# Designing a minibinder against ribosomal protein uL10

The target is the bacterial large ribosomal subunit protein uL10.

Target sequence: MPLNLEQKQAVVAEVAEVAANAFSVVAAEYRGLTVVEMTELRQQARESGVYLRVVKNTLVRKAVENTDFECIQDALLGPLIVAFSMEDPGCAARLVKTFSKDHAKLETKFVSVSGQLLEASELERLSKLPTKDQAISMLMSVMKAPVEKFVRTLAEPHAKLVRTVDAVRVQKQAA

Starting binder sequence: SILRMLNDFKENAKNEAEEMFIELLLILSKEPDFLEILKKFKRIAENWVREYKDEEAIKAWKYYIEIFEELIKELQ

Folding the sequences together gives this model.
Amino acid sequence: MPLNLEQKQAVVAEVAEVAANAFSVVAAEYRGLTVVEMTELRQQARESGVYLRVVKNTLVRKAVENTDFECIQDALLGPLIVAFSMEDPGCAARLVKTFSKDHAKLETKFVSVSGQLLEASELERLSKLPTKDQAISMLMSVMKAPVEKFVRTLAEPHAKLVRTVDAVRVQKQAA
Amino acid sequence: SILRMLNDFKENAKNEAEEMFIELLLILSKEPDFLEILKKFKRIAENWVREYKDEEAIKAWKYYIEIFEELIKELQ
Repeated sequence: MPLNLEQKQAVVAEVAEVAANAFSVVAAEYRGLTVVEMTELRQQARESGVYLRVVKNTLVRKAVENTDFECIQDALLGPLIVAFSMEDPGCAARLVKTFSKDHAKLETKFVSVSGQLLEASELERLSKLPTKDQAISMLMSVMKAPVEKFVRTLAEPHAKLVRTVDAVRVQKQAA
Repeated sequence: SILRMLNDFKENAKNEAEEMFIELLLILSKEPDFLEILKKFKRIAENWVREYKDEEAIKAWKYYIEIFEELIKELQ
């Protein structure tokens, strides 16, 4: 059923708010899925923090203007379902990857993250993006790497290190 | 924009550690508390610069601190 102007504007506004807050997007071809399969996909999306919607490409193009997803405008070709990751950067990619294994008619066309349009082949990598807590833990690990290397080196050249540590300790006491 | 700054930093990264550091910030950049995360990790790196004398470690941490400072300035 075609939407009137007011309804189209409402859809654009809804998708635009989603696009402004989403971490990533996956677009997939969905024709060939049964009603039962589509209902299951929608249920899994709700459970996974994914905003999932079949929307006409012209409305999606308008909705993503002035968002990090503006880059996808020219890739919106043919009938697509869009999945926006709302809880973490990889949730839409995990949903689509997992569902596609059992339902070949769901076929990824492109993905986008960090303002970049990516090929469908990047779905696997996007699905492995860390959650917030994982990203914070990994950030600490990257920053700690010089300390961990220093500790291993310290254990090996013990005599040299003892002099260095003593100098630091003396300076702290003088302060 | 934060996204543009982070992508520029990524292109200028000199090694895999710097590239991964920037990629993790890109992942975290959409979090509502991103500014608080930046401030927390900046303080941690600053403490390590004060506590250690290893020149290579301090050089790495000062790079991270510079990135944190630029992003914090943009967000405030």

Every structure and every verdict on binding here comes from calculation, not from experiment.

Design 1. The substitution L28Q replaces a leucine in the binder's second helix that rests against target K132, A135 and I136. It is predicted to diminish binding greatly, so the starting design remains the running best. The glutamine only grazes those residues, the binder shifts, and its W61 leaves target P146. In this setting, the polar amide seems to find no partner to make up for the lost hydrophobic contact.

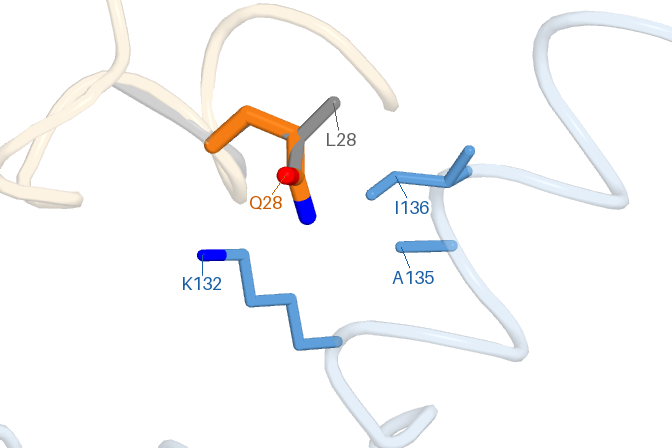
Binder substitution L28Q beside target K132, A135 and I136, with the old binder laid onto the new pose, the old side chain gray, the new one orange and target residues blue. Each close-up shows one of several predicted models, with close polar atoms joined by dashes; some don't hold up in repeat predictions, and the text doesn't count them.

Design 2. N7Q and A17Q alter binder residues in the first and second helices, the former brushing target S114 and Q116, the latter target V142. Predicted binding is essentially unchanged, and neither is kept. Binder Q7 skims target S114 and G115, Q17 skims target V142 and A145, and binder L28 loses target K132. Such glancing contacts probably contribute little.

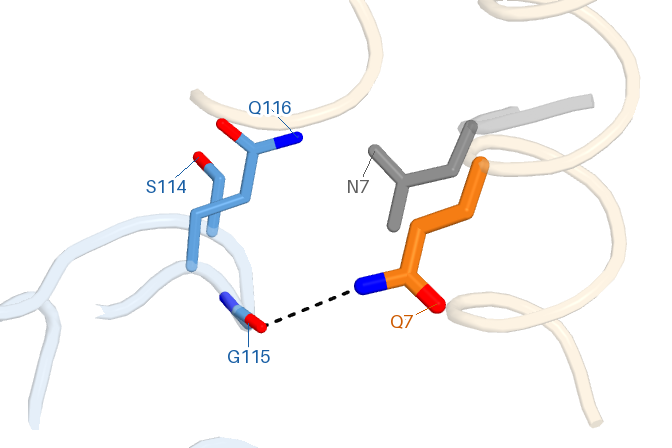
Binder substitution N7Q with target S114, G115 and Q116.

Design 3. W61Y changes a tryptophan in the binder's fourth helix that hydrogen-bonds to the backbone of target M143 and lies against P146 and V147. The design performs on a par with the running best in silico and is set aside. Tyrosine retains only the V147 contact, suggesting that a smaller aromatic ring suffices and the hydrogen bond is dispensable.

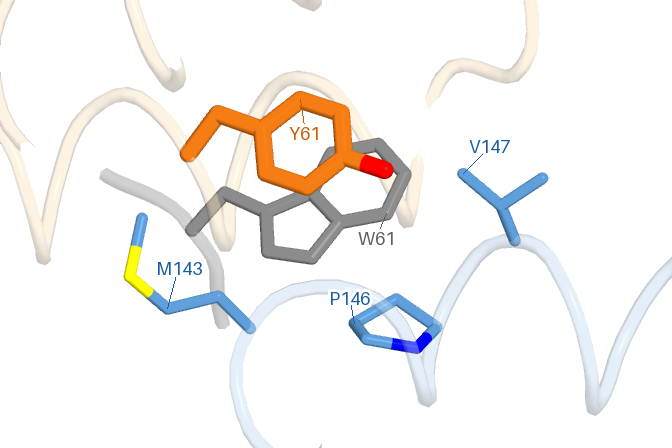
Binder substitution W61Y with target M143, P146 and V147.

Design 4. S29Y replaces a binder loop serine that has no lasting contact with the target. The substitution is predicted to boost binding, and this design becomes the running best. The tyrosine hydrogen-bonds to target D68, while neighboring binder K30 gains a hydrogen bond to the backbone of target A22. The longer side chain likely carries its hydroxyl to a carboxylate that serine cannot reach.

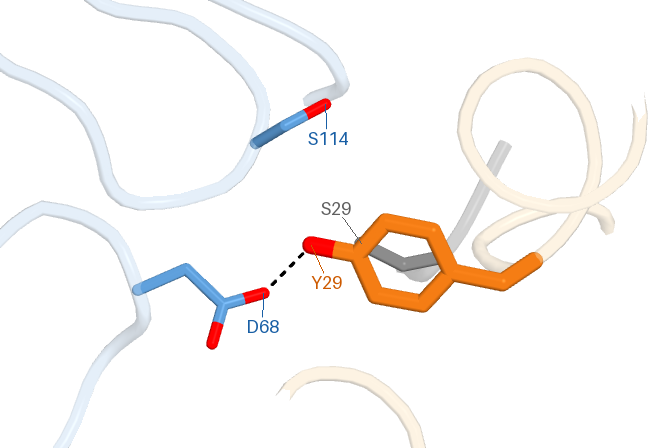
Binder substitution S29Y with target D68 and S114.

Design 5. L26W, L28Y and A57V enlarge three binder residues. In the second helix, L26 grazes target S114 and L28 meets target K132, A135 and I136; in the fourth, A57 brushes target P146. The combination is strongly disfavored by the calculation and is dropped. W26 reaches target F23, P89 and V113, Y28 keeps target K132 and I136, and V57 settles on target P146. However, the binder shifts, its L3 leaves target D68 and S114, and its Y29 loses the bond to D68. The added bulk may displace contacts worth more than those it creates, though no single substitution can be blamed.

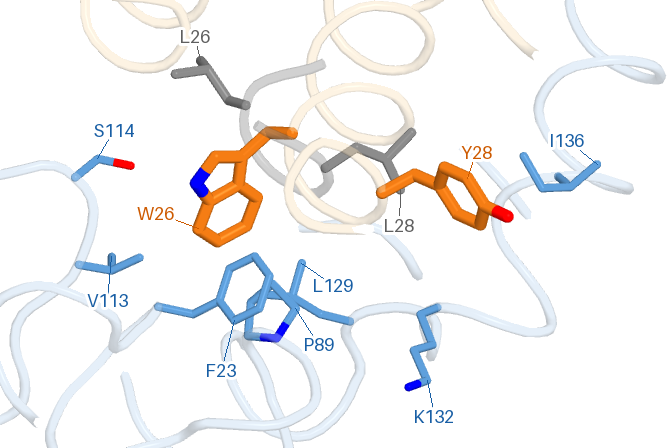
Binder substitutions L28Y and L26W with target residues including F23, P89, V113, K132 and I136.

Design 6. L26I changes the binder leucine that lightly touches target S114, and D54N changes a binder loop aspartate with no regular partner. The result is a predicted loss, so the running best stands. I26 still just brushes target S114 and N54 meets target F150, but binder K30 loses its hydrogen bond to the backbone of target A20. That loss may outweigh the new contact; which substitution causes it is unclear.

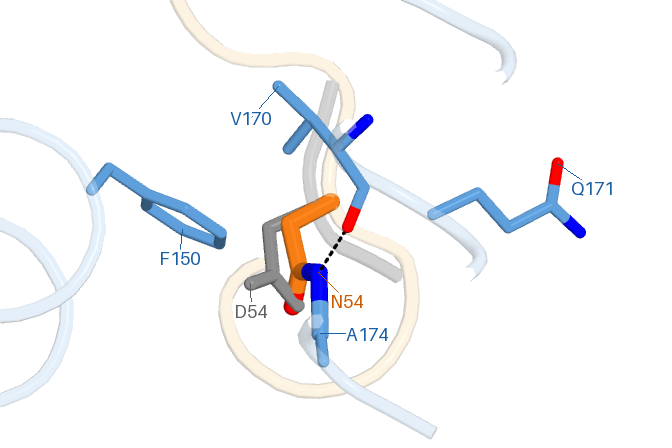
Binder substitution D54N with target F150, V170, Q171 and A174, the old binder laid onto the new pose.

Design 7. W61F replaces the binder tryptophan, which in the running best touches target V147 and hydrogen-bonds to the M143 backbone. The calculation finds little difference, and the substitution is not adopted. Phenylalanine cannot form that bond but still lies against V147. As with tyrosine, the ring's hydrophobic contact appears to be what matters.

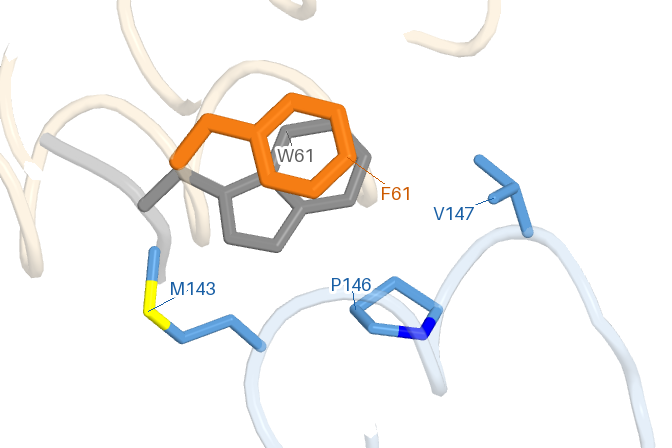
Binder substitution W61F with target M143, P146 and V147.

Design 8. F21I replaces a ring in the binder's second helix that sits on target L139 and M143. K30Y replaces a binder loop lysine that hydrogen-bonds to the backbone of target A20 and A22, leans on A22 and F23, and forms a salt bridge with D68. The pair is predicted to destabilize the complex severely and is discarded. I21 contacts target L139, V142 and M143. Y30 touches target F23 and hydrogen-bonds to D68, but the backbone bonds and salt bridge vanish, and binder L3 and L25 lose contacts as the pose shifts. The lysine's removal is the likelier cause, since tyrosine lacks its charge, although this design does not isolate it.

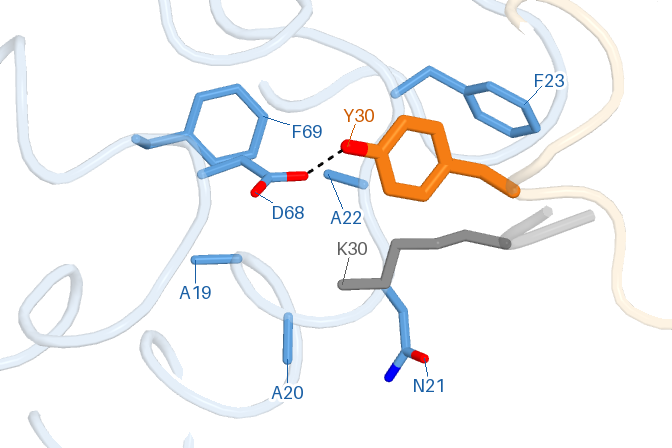
Binder substitution K30Y with target residues including A20, A22, F23 and D68.

Design 9. F21M changes the same binder ring on target L139 and M143, while D54T changes the unpartnered loop aspartate. The predicted effect is neutral, and neither is carried forward. M21 touches target L139 and V142, and T54 stays unengaged. Binder I44 picks up target M143 as binder L25 loses target L139. Flexible, hydrophobic methionine seems to allow a roughly even exchange of contacts.

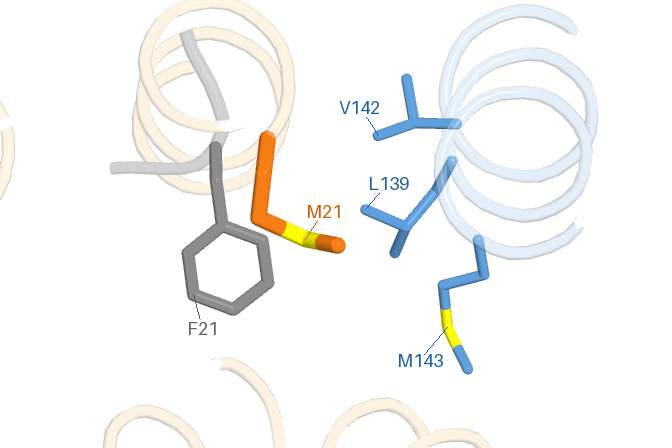
Binder substitution F21M with target L139, V142 and M143.

Design 10. E31R reverses the charge of a binder loop glutamate that lies against target F23 and K132 and forms a salt bridge with the latter. The design underperforms in silico, so glutamate stays. Arginine touches the same residues but puts positive charge beside K132, and binder I44 loses target M140. Turning attraction into repulsion is the probable cost.

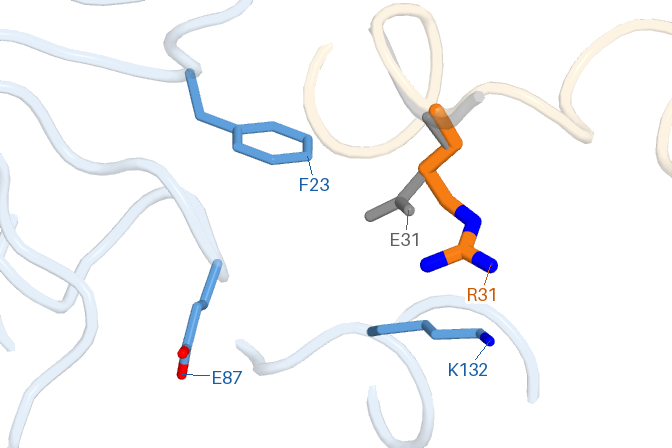
Binder substitution E31R with target F23, E87 and K132.

Design 11. R4K and N7Q in the binder's first helix, with E23T in its second, alter residues that make no consistent target contact. Computed binding stays about level, and none is retained. K4 and T23 remain free of the target, whereas Q7 hydrogen-bonds to the backbone of target S114, which binder L26 also settles against. The contacts alone do not explain why these additions bring no benefit.

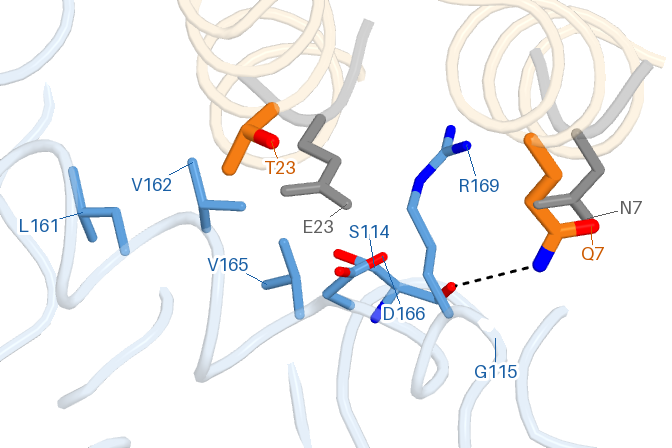
Binder substitutions E23T and N7Q with target residues including S114, G115, V162 and R169.

Design 12. F21T puts a small polar residue in place of the binder ring that contacts target L139 and M143. The calculation shows no clear preference, leaving the running best as it is. Threonine keeps only L139, which binder L25 loses. Meanwhile binder L26 and Y29 close in on target S114, with L26 adding a hydrogen bond from its backbone. These contacts may compensate, or the ring may simply be inessential.

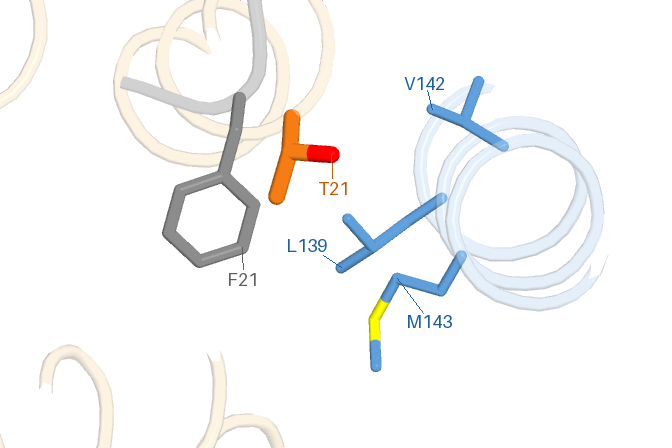
Binder substitution F21T with target L139, V142 and M143.

Design 13. L26E changes the binder leucine that skims target S114, and A45Y changes a third-helix alanine that skims target M143. The outcome is a large predicted loss, and both are rejected. The binder cannot be placed reliably on the target, so there are no trustworthy new contacts to interpret. A charge replacing leucine, or a large ring crowded into alanine's space, could disturb the fold or the interface, but both ideas are conjecture.

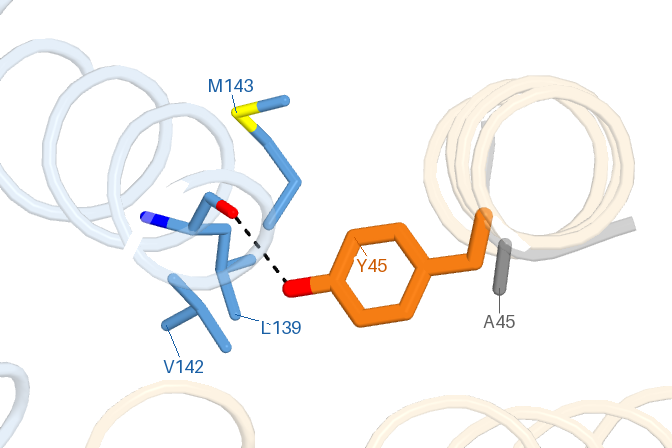
Binder substitution A45Y with target L139, V142 and M143.

Design 14. L24I, I27T and F41Q alter the binder's hydrophobic face. In the second helix, L24 contacts target A135, M138 and L139, and I27 contacts target P89 and P130; in the third, F41 covers target I136, L139, M140 and M143. The trio is favored by the calculation and joins S29Y in the running best. I24 keeps the leucine's partners, T27 keeps target P130, Q41 keeps target L139 and M143, and binder K30 gains target N21. The thinner set of contacts does not readily explain the result. Smaller side chains may let the helices seat more comfortably, but no one substitution can take the credit.

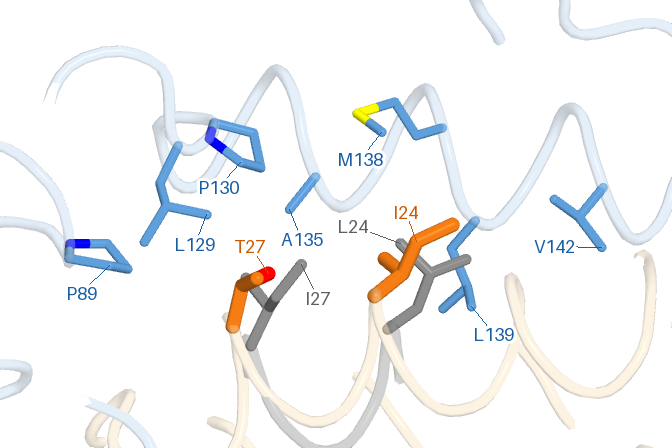
Binder substitutions L24I and I27T with target residues including P89, P130, A135, M138 and L139.

Design 15. F21R introduces a charge where the binder's phenylalanine rests on target L139 and M143. It is predicted to diminish binding and is not kept. Arginine holds only L139, and binder W48 loses target M140. Methionine and threonine also give up M143 without a net penalty, so the likelier problem is a charged group beside a hydrophobic surface.

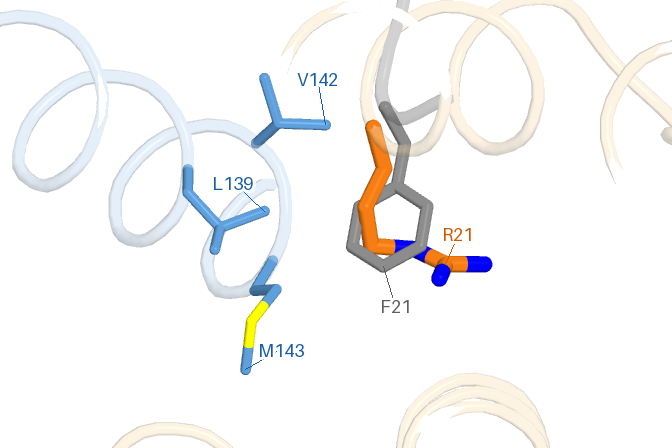
Binder substitution F21R with target L139, V142 and M143.

Design 16. T27F enlarges the binder threonine on target P130. K30M removes the binder amine that bonds to the backbone of target A20 and A22 and pairs with D68, on a side chain that also touches N21 and F23. The design underperforms by a wide margin in silico and is abandoned. In a shifted pose, F27 meets target P130, A135 and V162, and its backbone hydrogen-bonds to target R169. Binder M30 also moves to R169, while binder L3 and L28 lose contacts. As in design 8, losing the lysine plausibly unmoors the loop, though the bulky ring may contribute.

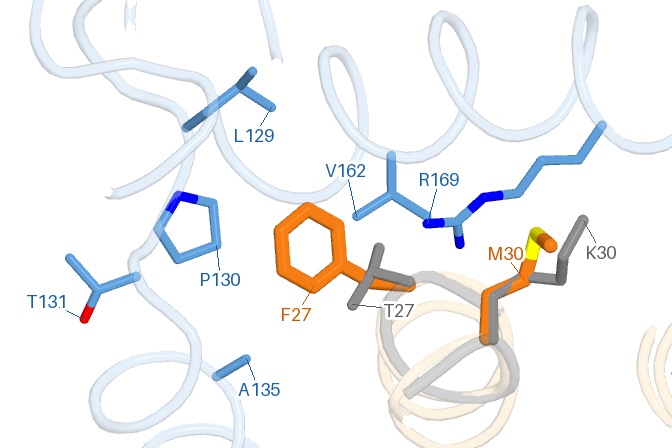
Binder substitutions T27F and K30M with target residues including P130, A135, V162 and R169, the old binder laid onto the new pose.

Design 17. L28Q replaces the binder leucine against target K132, A135 and I136, and W61F replaces the tryptophan that touches target P146 and V147 and bonds to the M143 backbone. Together they are predicted to stabilize the complex, and both enter the running best. Q28 hydrogen-bonds to the backbone of target P130 and touches A135, while F61 keeps target V147. Binder I37 gains target K132 and binder F68 gains target L139, although binder K30 loses target N21 and binder W48 loses target M140. Alone in earlier backgrounds, L28Q is a large predicted loss and W61F is neutral. The substitutions adopted since, or the pairing itself, may allow the amide to find the partner it lacks in design 1.

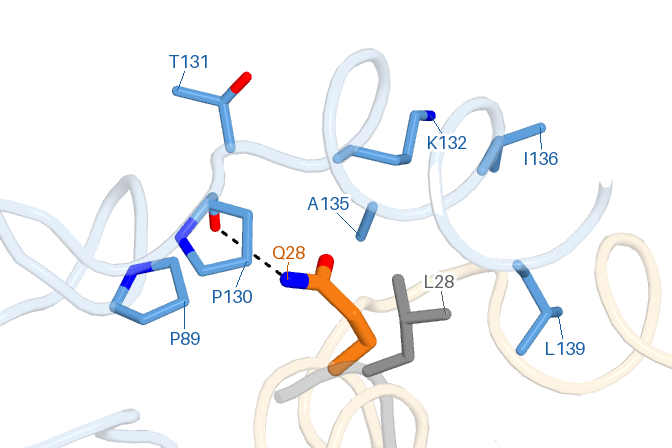
Binder substitution L28Q with target residues including P130, K132, A135 and I136.

The overall best is design 17, carrying L24I, I27T, L28Q, S29Y, F41Q and W61F. It far outperforms the starting design in silico, and its interface is modelled with confidence.

Final binder sequence: SILRMLNDFKENAKNEAEEMFIEILLTQYKEPDFLEILKKQKRIAENWVREYKDEEAIKAFKYYIEIFEELIKELQ

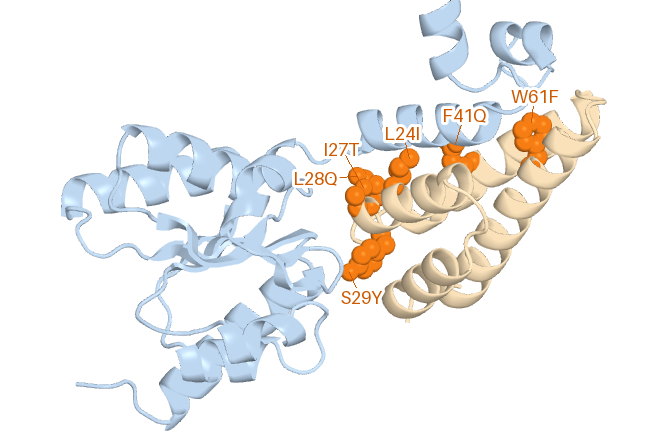
The whole final complex, with the target pale blue, the binder pale orange and side chains that differ from the start as orange spheres.

The predictions favor a binder that covers the target's surface from A135 to V147 with mostly hydrophobic side chains. Binder M20, F21, I24, L25, I37, I44, W48, Y52, A57, F61, Y64 and F68 supply this cover, though many are never varied. Position 61 accepts any of the three aromatic residues tried, and position 21 tolerates methionine or threonine but is disfavored as arginine. Polar binder residues T27, Q28 and Q41 are favored in combination, with Q28 depending strongly on its surroundings.

The calculations also favor a polar anchor in the binder's loop: tyrosine at 29 to reach target D68, lysine at 30 to engage D68 and the backbone of target A20 and A22, and glutamate rather than arginine at 31 beside target K132. They argue against designs that remove this lysine or add large rings at binder positions 26 to 28 or 45, although each of those changes is tested only alongside others. Here, new contacts bring no predicted gain when the binder has to shift its pose to make them.